# Side-chain edits in a nanobody designed against a Serratia DinI family protein

Target, a DinI family protein from unclassified Serratia: MRITLSIDTKNPAFPKDSLTIVQNELNRRVSKKLPGAEAVVKSSSISDLKCDDMKEAQQKIARALVEEMFEEADQWLVTDIWRH

Starting nanobody, numbered sequentially along the chain: QVQLVESGGGSVQAGGSLRLSCAASGNLILNTAMGWFRQAPGKEREGVAALTRRRGTTYYADSVKGRFTVSLDNAKNTVYLQMNSLKPEDTALYYCAAGPALDAARILAPEQYGYWGQGTQVTVSA

Predicted starting complex, target first:
């Protein structure tokens, strides 16, 4: 089971150097909700979520997890550079 | 990829009501916020109301609090703006927007949104 989250990092709404922070948070959430799934975050020109070797029910869980994660971004995507 | 189509604009007397609709289609995976913005002639585009799609948290500009209500029908991917007690100063072109809106403090800032509709005109007569 593999989840690939592609992020358009040229979007000015995203903090610079945020991919590592996003990768860590996605790993944390996937380990709880989809144990055994590998999660990969990468930069792309298009934001998208791809699920490999996953049944439809697992793909729905993955999509909901990612949507919730980004709705809560103020809890985990804050960088000290912007707050100090 | 994401398309937004507004409807429900029109002309109304002061004190009246209108309901705007915005149908969204396409992949919304990272567009966690949807909102309404408006632009009156000679003014900058301003945020009116927004919500987060999954949690349903709502945000309003001070000028519309208590009069306007934003809501979402998840089954239809349609966001609504119920506008009550309309005033002549509410006259504007109203835009629907979708975006990642990663900072709740800036959820009414237009720069947080990457997808926009064409707008629907609201005109409020004295």
């Amino acid at each position: 089971m593999r989840i690939t989250l592609s992020i358009d990092t040229k979007n000015p709404a995203f903090p610079k150097d945020s991919l590592t922070i996003v990768q860590n948070e996605l790993n944390r959430r996937v380990s709880k909700k989809l144990p055994g799934a590998e999660a990969v975050v990468k930069s792309s020109s298009i934001s998208d979520l791809k699920c490999d070797d996953m049944k439809e029910a697992q793909q729905k869980i993955a999509r909901a997890l990612v949507e919730e994660m980004f709705e809560e971004a103020d809890q985990w995507l804050v960088t000290d550079i912007w707050r100090h | 990829q994401v398309q937004l189509v507004e409807s429900g604009g029109g002309s109304v007397q002061a004190g009246g009501s209108l309901r705007l609709s915005c149908a969204a289609s396409g992949n919304l995976i990272l567009n966690t916020a949807m909102g309404w913005f408006r632009q009156a002639p000679g003014k900058e585009r301003e945020g009116v109301a927004a919500l987060t799609r999954r949690r349903g948290t709502t945000y309003y500009a001070d000028s519309v609090k208590g009069r306007f209500t934003v809501s979402l029908d998840n089954a239809k991917n349609t966001v609504y703006l119920q506008m009550n007690s309309l005033k002549p100063e509410d006259t504007a072109l109203y835009y629907c927007a979708a975006g990642p809106a990663l900072d709740a403090a800036r959820i009414l800032a237009p720069e947080q949104y990457g997808y926009w509709g064409q707008g629907t005109q609201v005109t409020v007569s004295a």

All structures and binding outcomes here are computed predictions, not measurements.

## Round 1

The starting nanobody, the first parent, receives Leu30→Gly (CDR1), Arg53→Gly (CDR2) and Pro100→Asn (CDR3). Leu30 touches target Ile7, Ser47 and Phe70, Arg53 forms a salt bridge with target Glu67, and Pro100 meets target Ala13 and Phe14.

The variant comes out far behind in the prediction and is dropped. No reliable binding geometry emerges, perhaps because nonpolar contacts and a charge pair disappear together.

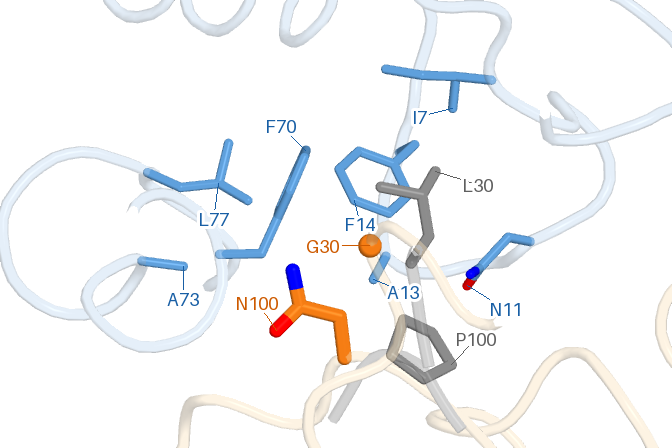
Leu30→Gly and Pro100→Asn with target Ile7, Phe14 and Phe70; old side chains are gray, new ones orange and target residues blue. These views use one predicted model apiece and draw its polar contacts as dashes; a bond that most other predictions lack is treated as absent in the text.

## Round 2

Ile29→Phe, Thr32→Ile and Arg55→Ser are combined. On the target, Ile29 touches Asp48, Leu49, Arg63, Val66 and Glu67, Thr32 touches Phe70 and Glu71, and Arg55 contacts Glu71 and Glu72.

The prediction is level, so the parent stays. Phe29 gains target Leu5 and Ser47 but loses Arg63, Ile32 keeps the same partners, and Ser55 retains only a backbone hydrogen bond to target Glu71. Gains and losses may cancel.

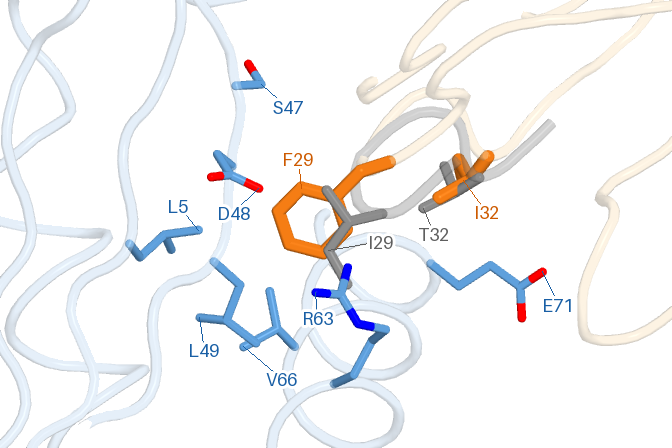
Ile29→Phe and Thr32→Ile with target Leu5, Leu49, Val66 and Glu71.

## Round 3

The edits are Thr32→Val, Thr57→Ile and Leu102→Val. Thr32 lies against target Phe70 and Glu71, Thr57 has no lasting contact, and Leu102 in CDR3 touches target Phe14, Phe70 and Ala73.

Predicted binding is about unchanged, and the parent remains. Val32 keeps both partners and Ile57 finds none. Val102 trades the two phenylalanines for target Trp82, which may compensate.

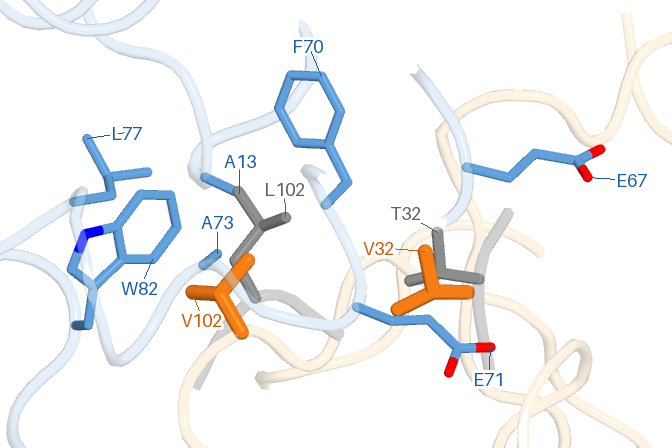
Leu102→Val and Thr32→Val with target Phe70, Ala73 and Trp82.

## Round 4

Gly114→Tyr adds a ring at a CDR3 position with no persistent target contact.

The variant draws level in the prediction and is not kept. Tyr114 reaches target Asn11 and Pro12, while binder Leu102 loses target Ala73, possibly offsetting the gain.

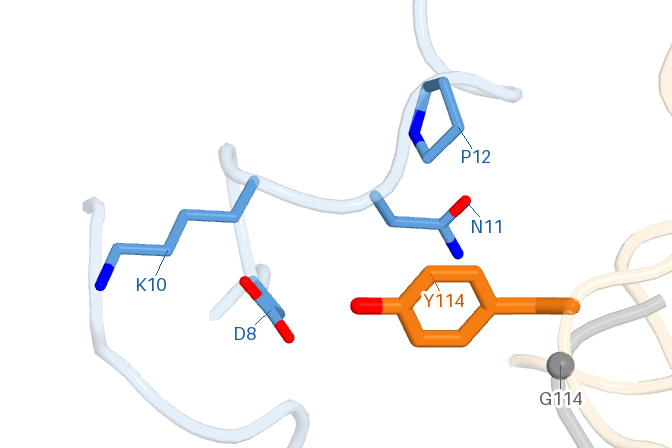
Gly114→Tyr with target Asn11 and Pro12.

## Round 5

Thr32→Asn alters the CDR1 residue resting against target Phe70 and Glu71.

Again the prediction hardly moves, and the parent stands. Asn32 touches only target Glu71, suggesting that this position's contact with Phe70 is dispensable.

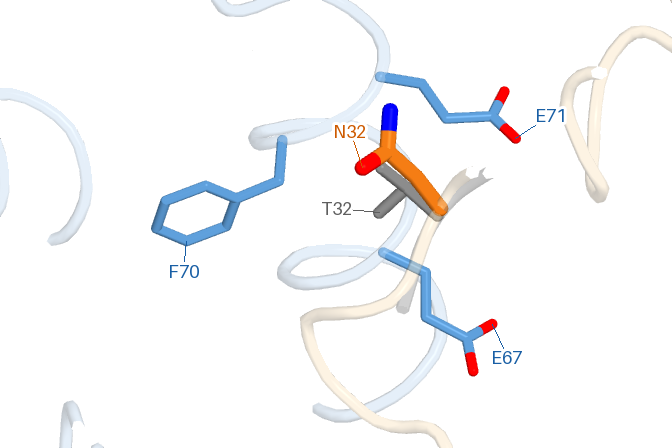
Thr32→Asn with target Phe70 and Glu71.

## Round 6

Ala104→Arg lengthens a CDR3 side chain that only grazes target Asp74.

This design comes out ahead in the prediction and becomes the parent. Arg104 forms a salt bridge and a backbone hydrogen bond with target Asp74, and hydrogen-bonds to the backbone of target Glu71. A long, positive side chain plausibly suits this acidic stretch.

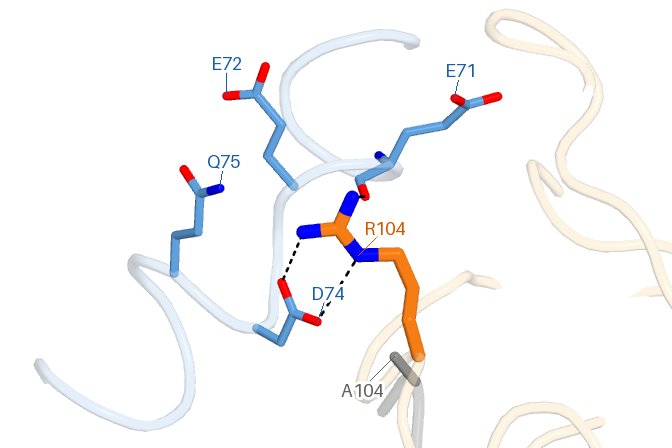
Ala104→Arg with target Glu71 and Asp74.

## Round 7

Leu30→Tyr, Arg55→Ser and Arg104→Lys enter together. Leu30 here touches target Leu5, Ile7, Ser47 and Phe70. Arg55 pairs with target Glu72 and bonds to Glu71, while Arg104 holds target Glu71 and Asp74.

The prediction puts the trio ahead, and all three are carried forward. Tyr30 gives up target Leu5, adds Phe14, and hydrogen-bonds to Ser47 and the Asp8 backbone. Ser55 gains a hydrogen bond to target Glu71, but both salt bridges vanish, leaving Lys104 only marginal contacts. Binder Asn27 also loses its bond to target Asp48. Tyrosine's ring and hydroxyl may outweigh these losses, although no variant isolates that edit.

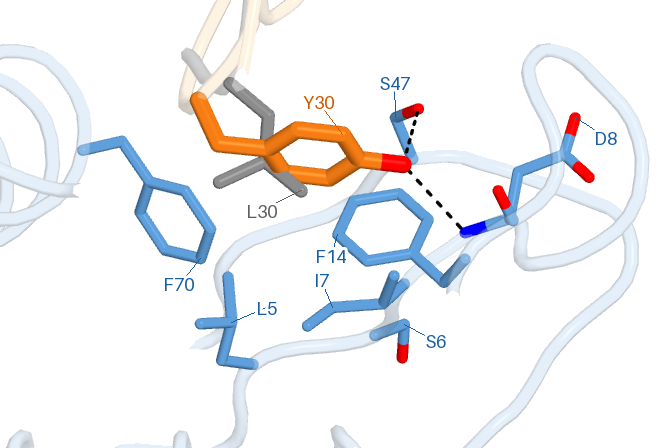
Leu30→Tyr with target Ile7, Asp8, Phe14, Ser47 and Phe70.

## Round 8

This round combines Arg54→Trp, Pro100→Asp and Asp103→Leu. Arg54 contacts target Glu68 and Glu71, Pro100 touches target Pro12 and Phe14, and Asp103 has no stable partner.

The combination falls far behind in the prediction and is discarded. Its placement on the target is uncertain. Removing a positive charge beside glutamates and adding a negative one beside nonpolar residues could both contribute.

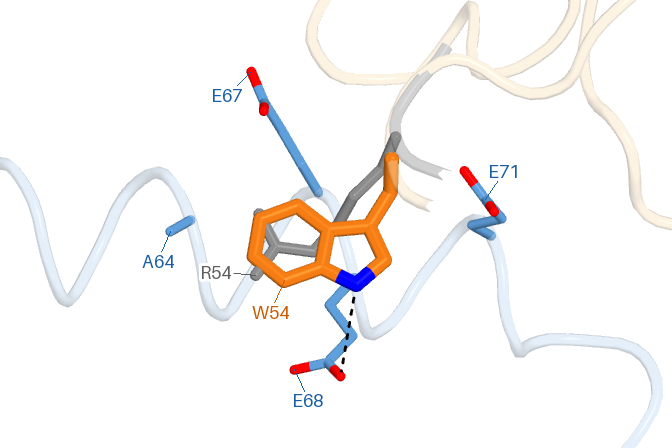
Arg54→Trp with target Glu67, Glu68 and Glu71.

## Round 9

Leu102→Phe enlarges the residue touching target Phe14, Phe70 and Leu77.

Far ahead in the prediction, this variant becomes the parent. Phe102 keeps those partners and adds target Pro15 and Ala73, probably filling the hydrophobic patch between loop and helix more completely. Elsewhere, binder Asn27 hydrogen-bonds to target Ser47 and Asp48, and binder Tyr115 reaches target Asp8, although Tyr30 loses its bond to target Ser47.

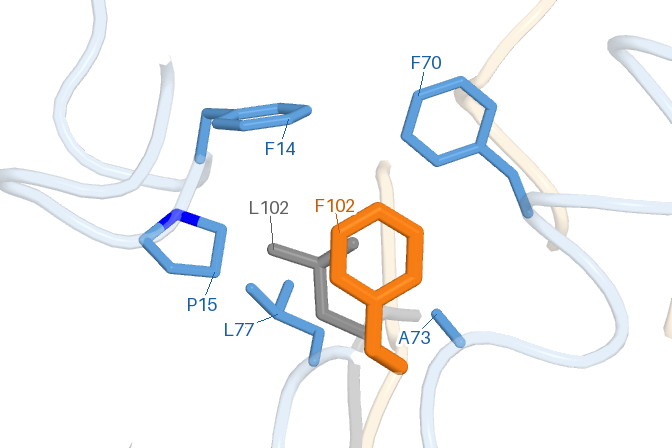
Leu102→Phe with target Phe14, Pro15, Phe70, Ala73 and Leu77.

## Round 10

The edits are Asn27→Tyr, Phe102→Trp and Gly114→Asn. Asn27 bonds to target Ser47 and Asp48, Phe102 occupies the hydrophobic patch, and Gly114 skims target Asn11 and Ala13.

The design comes out behind in the prediction and is set aside. The binder shifts: Tyr27 loses both hydrogen bonds, Trp102 exchanges target Pro15 for Ala13 and Val78, and Asn114 makes little contact. The salt bridge from binder Arg53 to target Glu67 also breaks. Added bulk may cause the shift, but the edits cannot be separated.

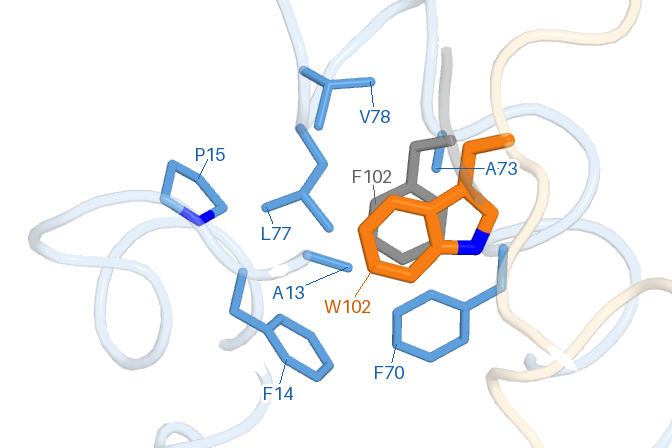
Phe102→Trp with target Ala13, Phe14, Phe70 and Val78.

## Round 11

Tyr30→Leu, Pro100→Leu and Phe102→Ile are made together. Tyr30 contacts target Ile7, Asp8, Phe14, Ser47 and Phe70, Pro100 meets target Ala13 and Phe14, and Phe102 sits in its patch.

The prediction places the variant far behind, so the parent stays. Leu30 loses target Asp8 and Phe14, while Leu100 touches target Phe14 and Phe70. Ile102 leaves both phenylalanines and gains target Asp74 and Trp82. Losing two aromatic rings is a plausible cause, though the proline edit may contribute.

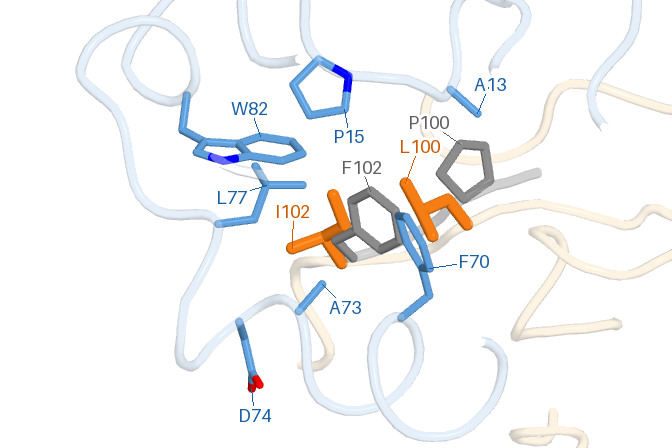
Phe102→Ile and Pro100→Leu with target Phe70, Leu77 and Trp82.

## Round 12

Asn31→Thr changes a CDR1 residue in faint contact with target Ser47.

It lands behind in the prediction and is dropped. Thr31 has no lasting partner, binder Arg53 loses its salt bridge, and binder Tyr115 leaves target Asp8. Direct contacts explain little here; Asn31 may help shape its loop.

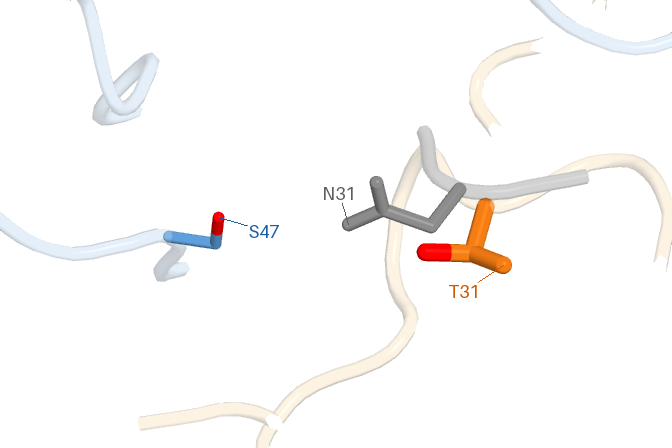
Asn31→Thr with target Ser47.

## Round 13

Asn27→His replaces the CDR1 residue that hydrogen-bonds to target Ser47 and Asp48.

The variant finishes far behind in the prediction, and Asn27 stays. His27 makes neither bond and merely brushes target Leu49, while binder Tyr115 loses target Asp8. As with tyrosine, a ring seems to fit here less well than a small amide.

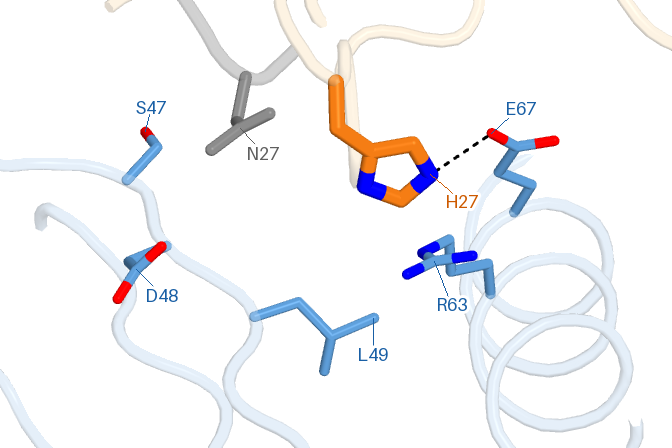
Asn27→His with target Ser47, Asp48 and Leu49.

## Round 14

Gly114→Tyr is tried on the current parent, where the glycine lightly touches target Asn11 and Ala13.

This time it comes out far behind in the prediction and is discarded. Tyr114 again reaches target Asn11 and Pro12, but binder Asn27 loses its bond to target Ser47, and binder Arg54 its salt bridge with target Glu68. Since the edit was neutral in round 4, the cost probably depends on how this parent sits.

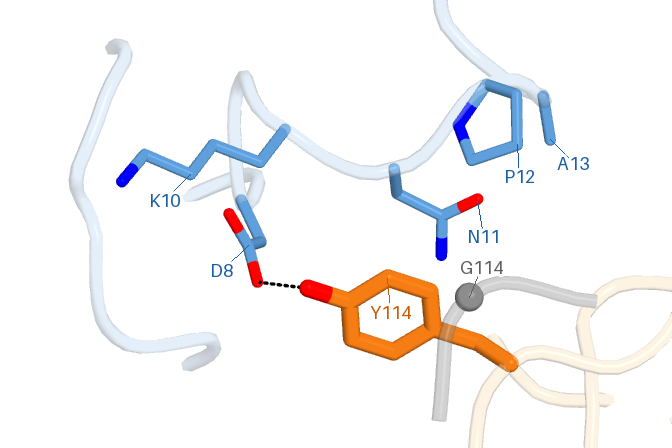
Gly114→Tyr with target Asn11, Pro12 and Ala13.

## Round 15

Phe102→His swaps the ring lying against target Phe14, Pro15, Phe70, Ala73 and Leu77.

The prediction leaves it far behind, and Phe102 is retained. Of those partners His102 keeps only Leu77, adding a backbone-to-backbone hydrogen bond with target Asp74. Its smaller, polar ring probably suits the hydrophobic patch poorly.

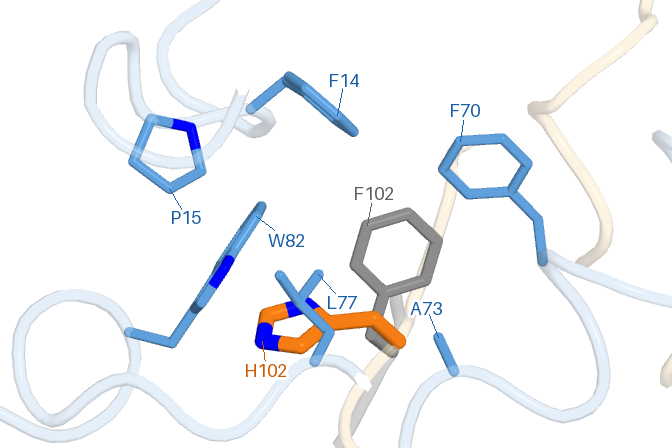
Phe102→His with target Phe14, Phe70 and Leu77.

## Round 16

Tyr113→Leu alters a CDR3 residue that just reaches target Ala13.

The design comes out behind in the prediction and is not kept. Leu113 gains a backbone hydrogen bond to target Asn11, but binder Tyr115 loses target Asp8. The ring may support the loop's conformation.

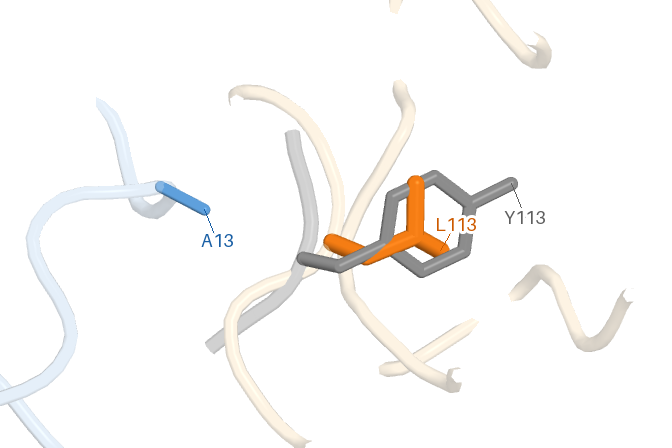
Tyr113→Leu with target Ala13.

## Round 17

Tyr113→Phe removes the hydroxyl from the same residue beside target Ala13.

The two designs are level in the prediction, so the parent stands. Phe113 keeps the same faint contact, suggesting that the ring matters more than the hydroxyl.

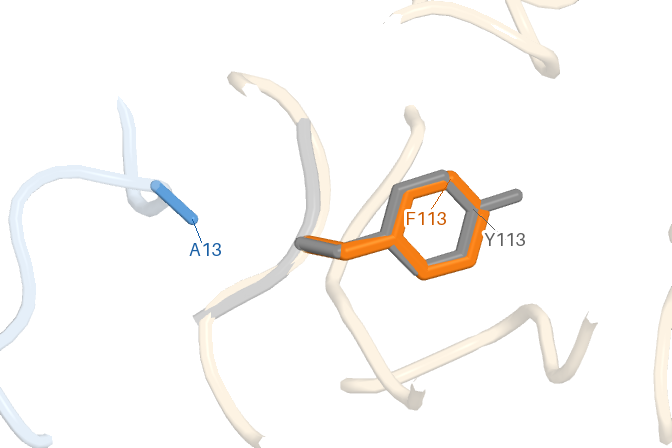
Tyr113→Phe with target Ala13.

## Final design and target preferences

The best design, from round 9, carries Leu30→Tyr, Arg55→Ser, Leu102→Phe and Ala104→Lys. It comes out far ahead of the start in the prediction, with a confidently modelled interface.

Final sequence: QVQLVESGGGSVQAGGSLRLSCAASGNLIYNTAMGWFRQAPGKEREGVAALTRRSGTTYYADSVKGRFTVSLDNAKNTVYLQMNSLKPEDTALYYCAAGPAFDKARILAPEQYGYWGQGTQVTVSA

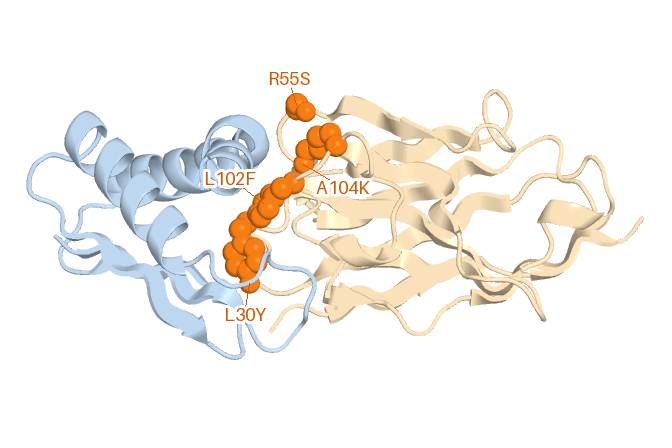
The final complex, with the target pale blue, the binder pale orange and side chains differing from the start as orange spheres.

The predictions favor covering target Phe14 and Phe70 with two aromatic residues. Binder Phe102 has the clearest support, while Tyr30, introduced alongside other edits, also bonds to the target's Asp8 backbone. Binder Pro100 adjoins this patch, and every variant replacing it falls far behind, though always with other edits.

Around this core, the predictions favor polar partners: binder Asn27 for target Ser47 and Asp48, and binder Arg53, Arg54 and Ser55 for target Glu67, Glu68 and Glu71. Arginine improves on alanine at binder position 104, although its salt bridge is not needed in the final design. Binder position 32 appears tolerant, and position 113 accepts either tyrosine or phenylalanine.

In the final binder, the predictions argue against histidine at 102, rings at 27, threonine at 31, leucine at 113 and tyrosine at 114.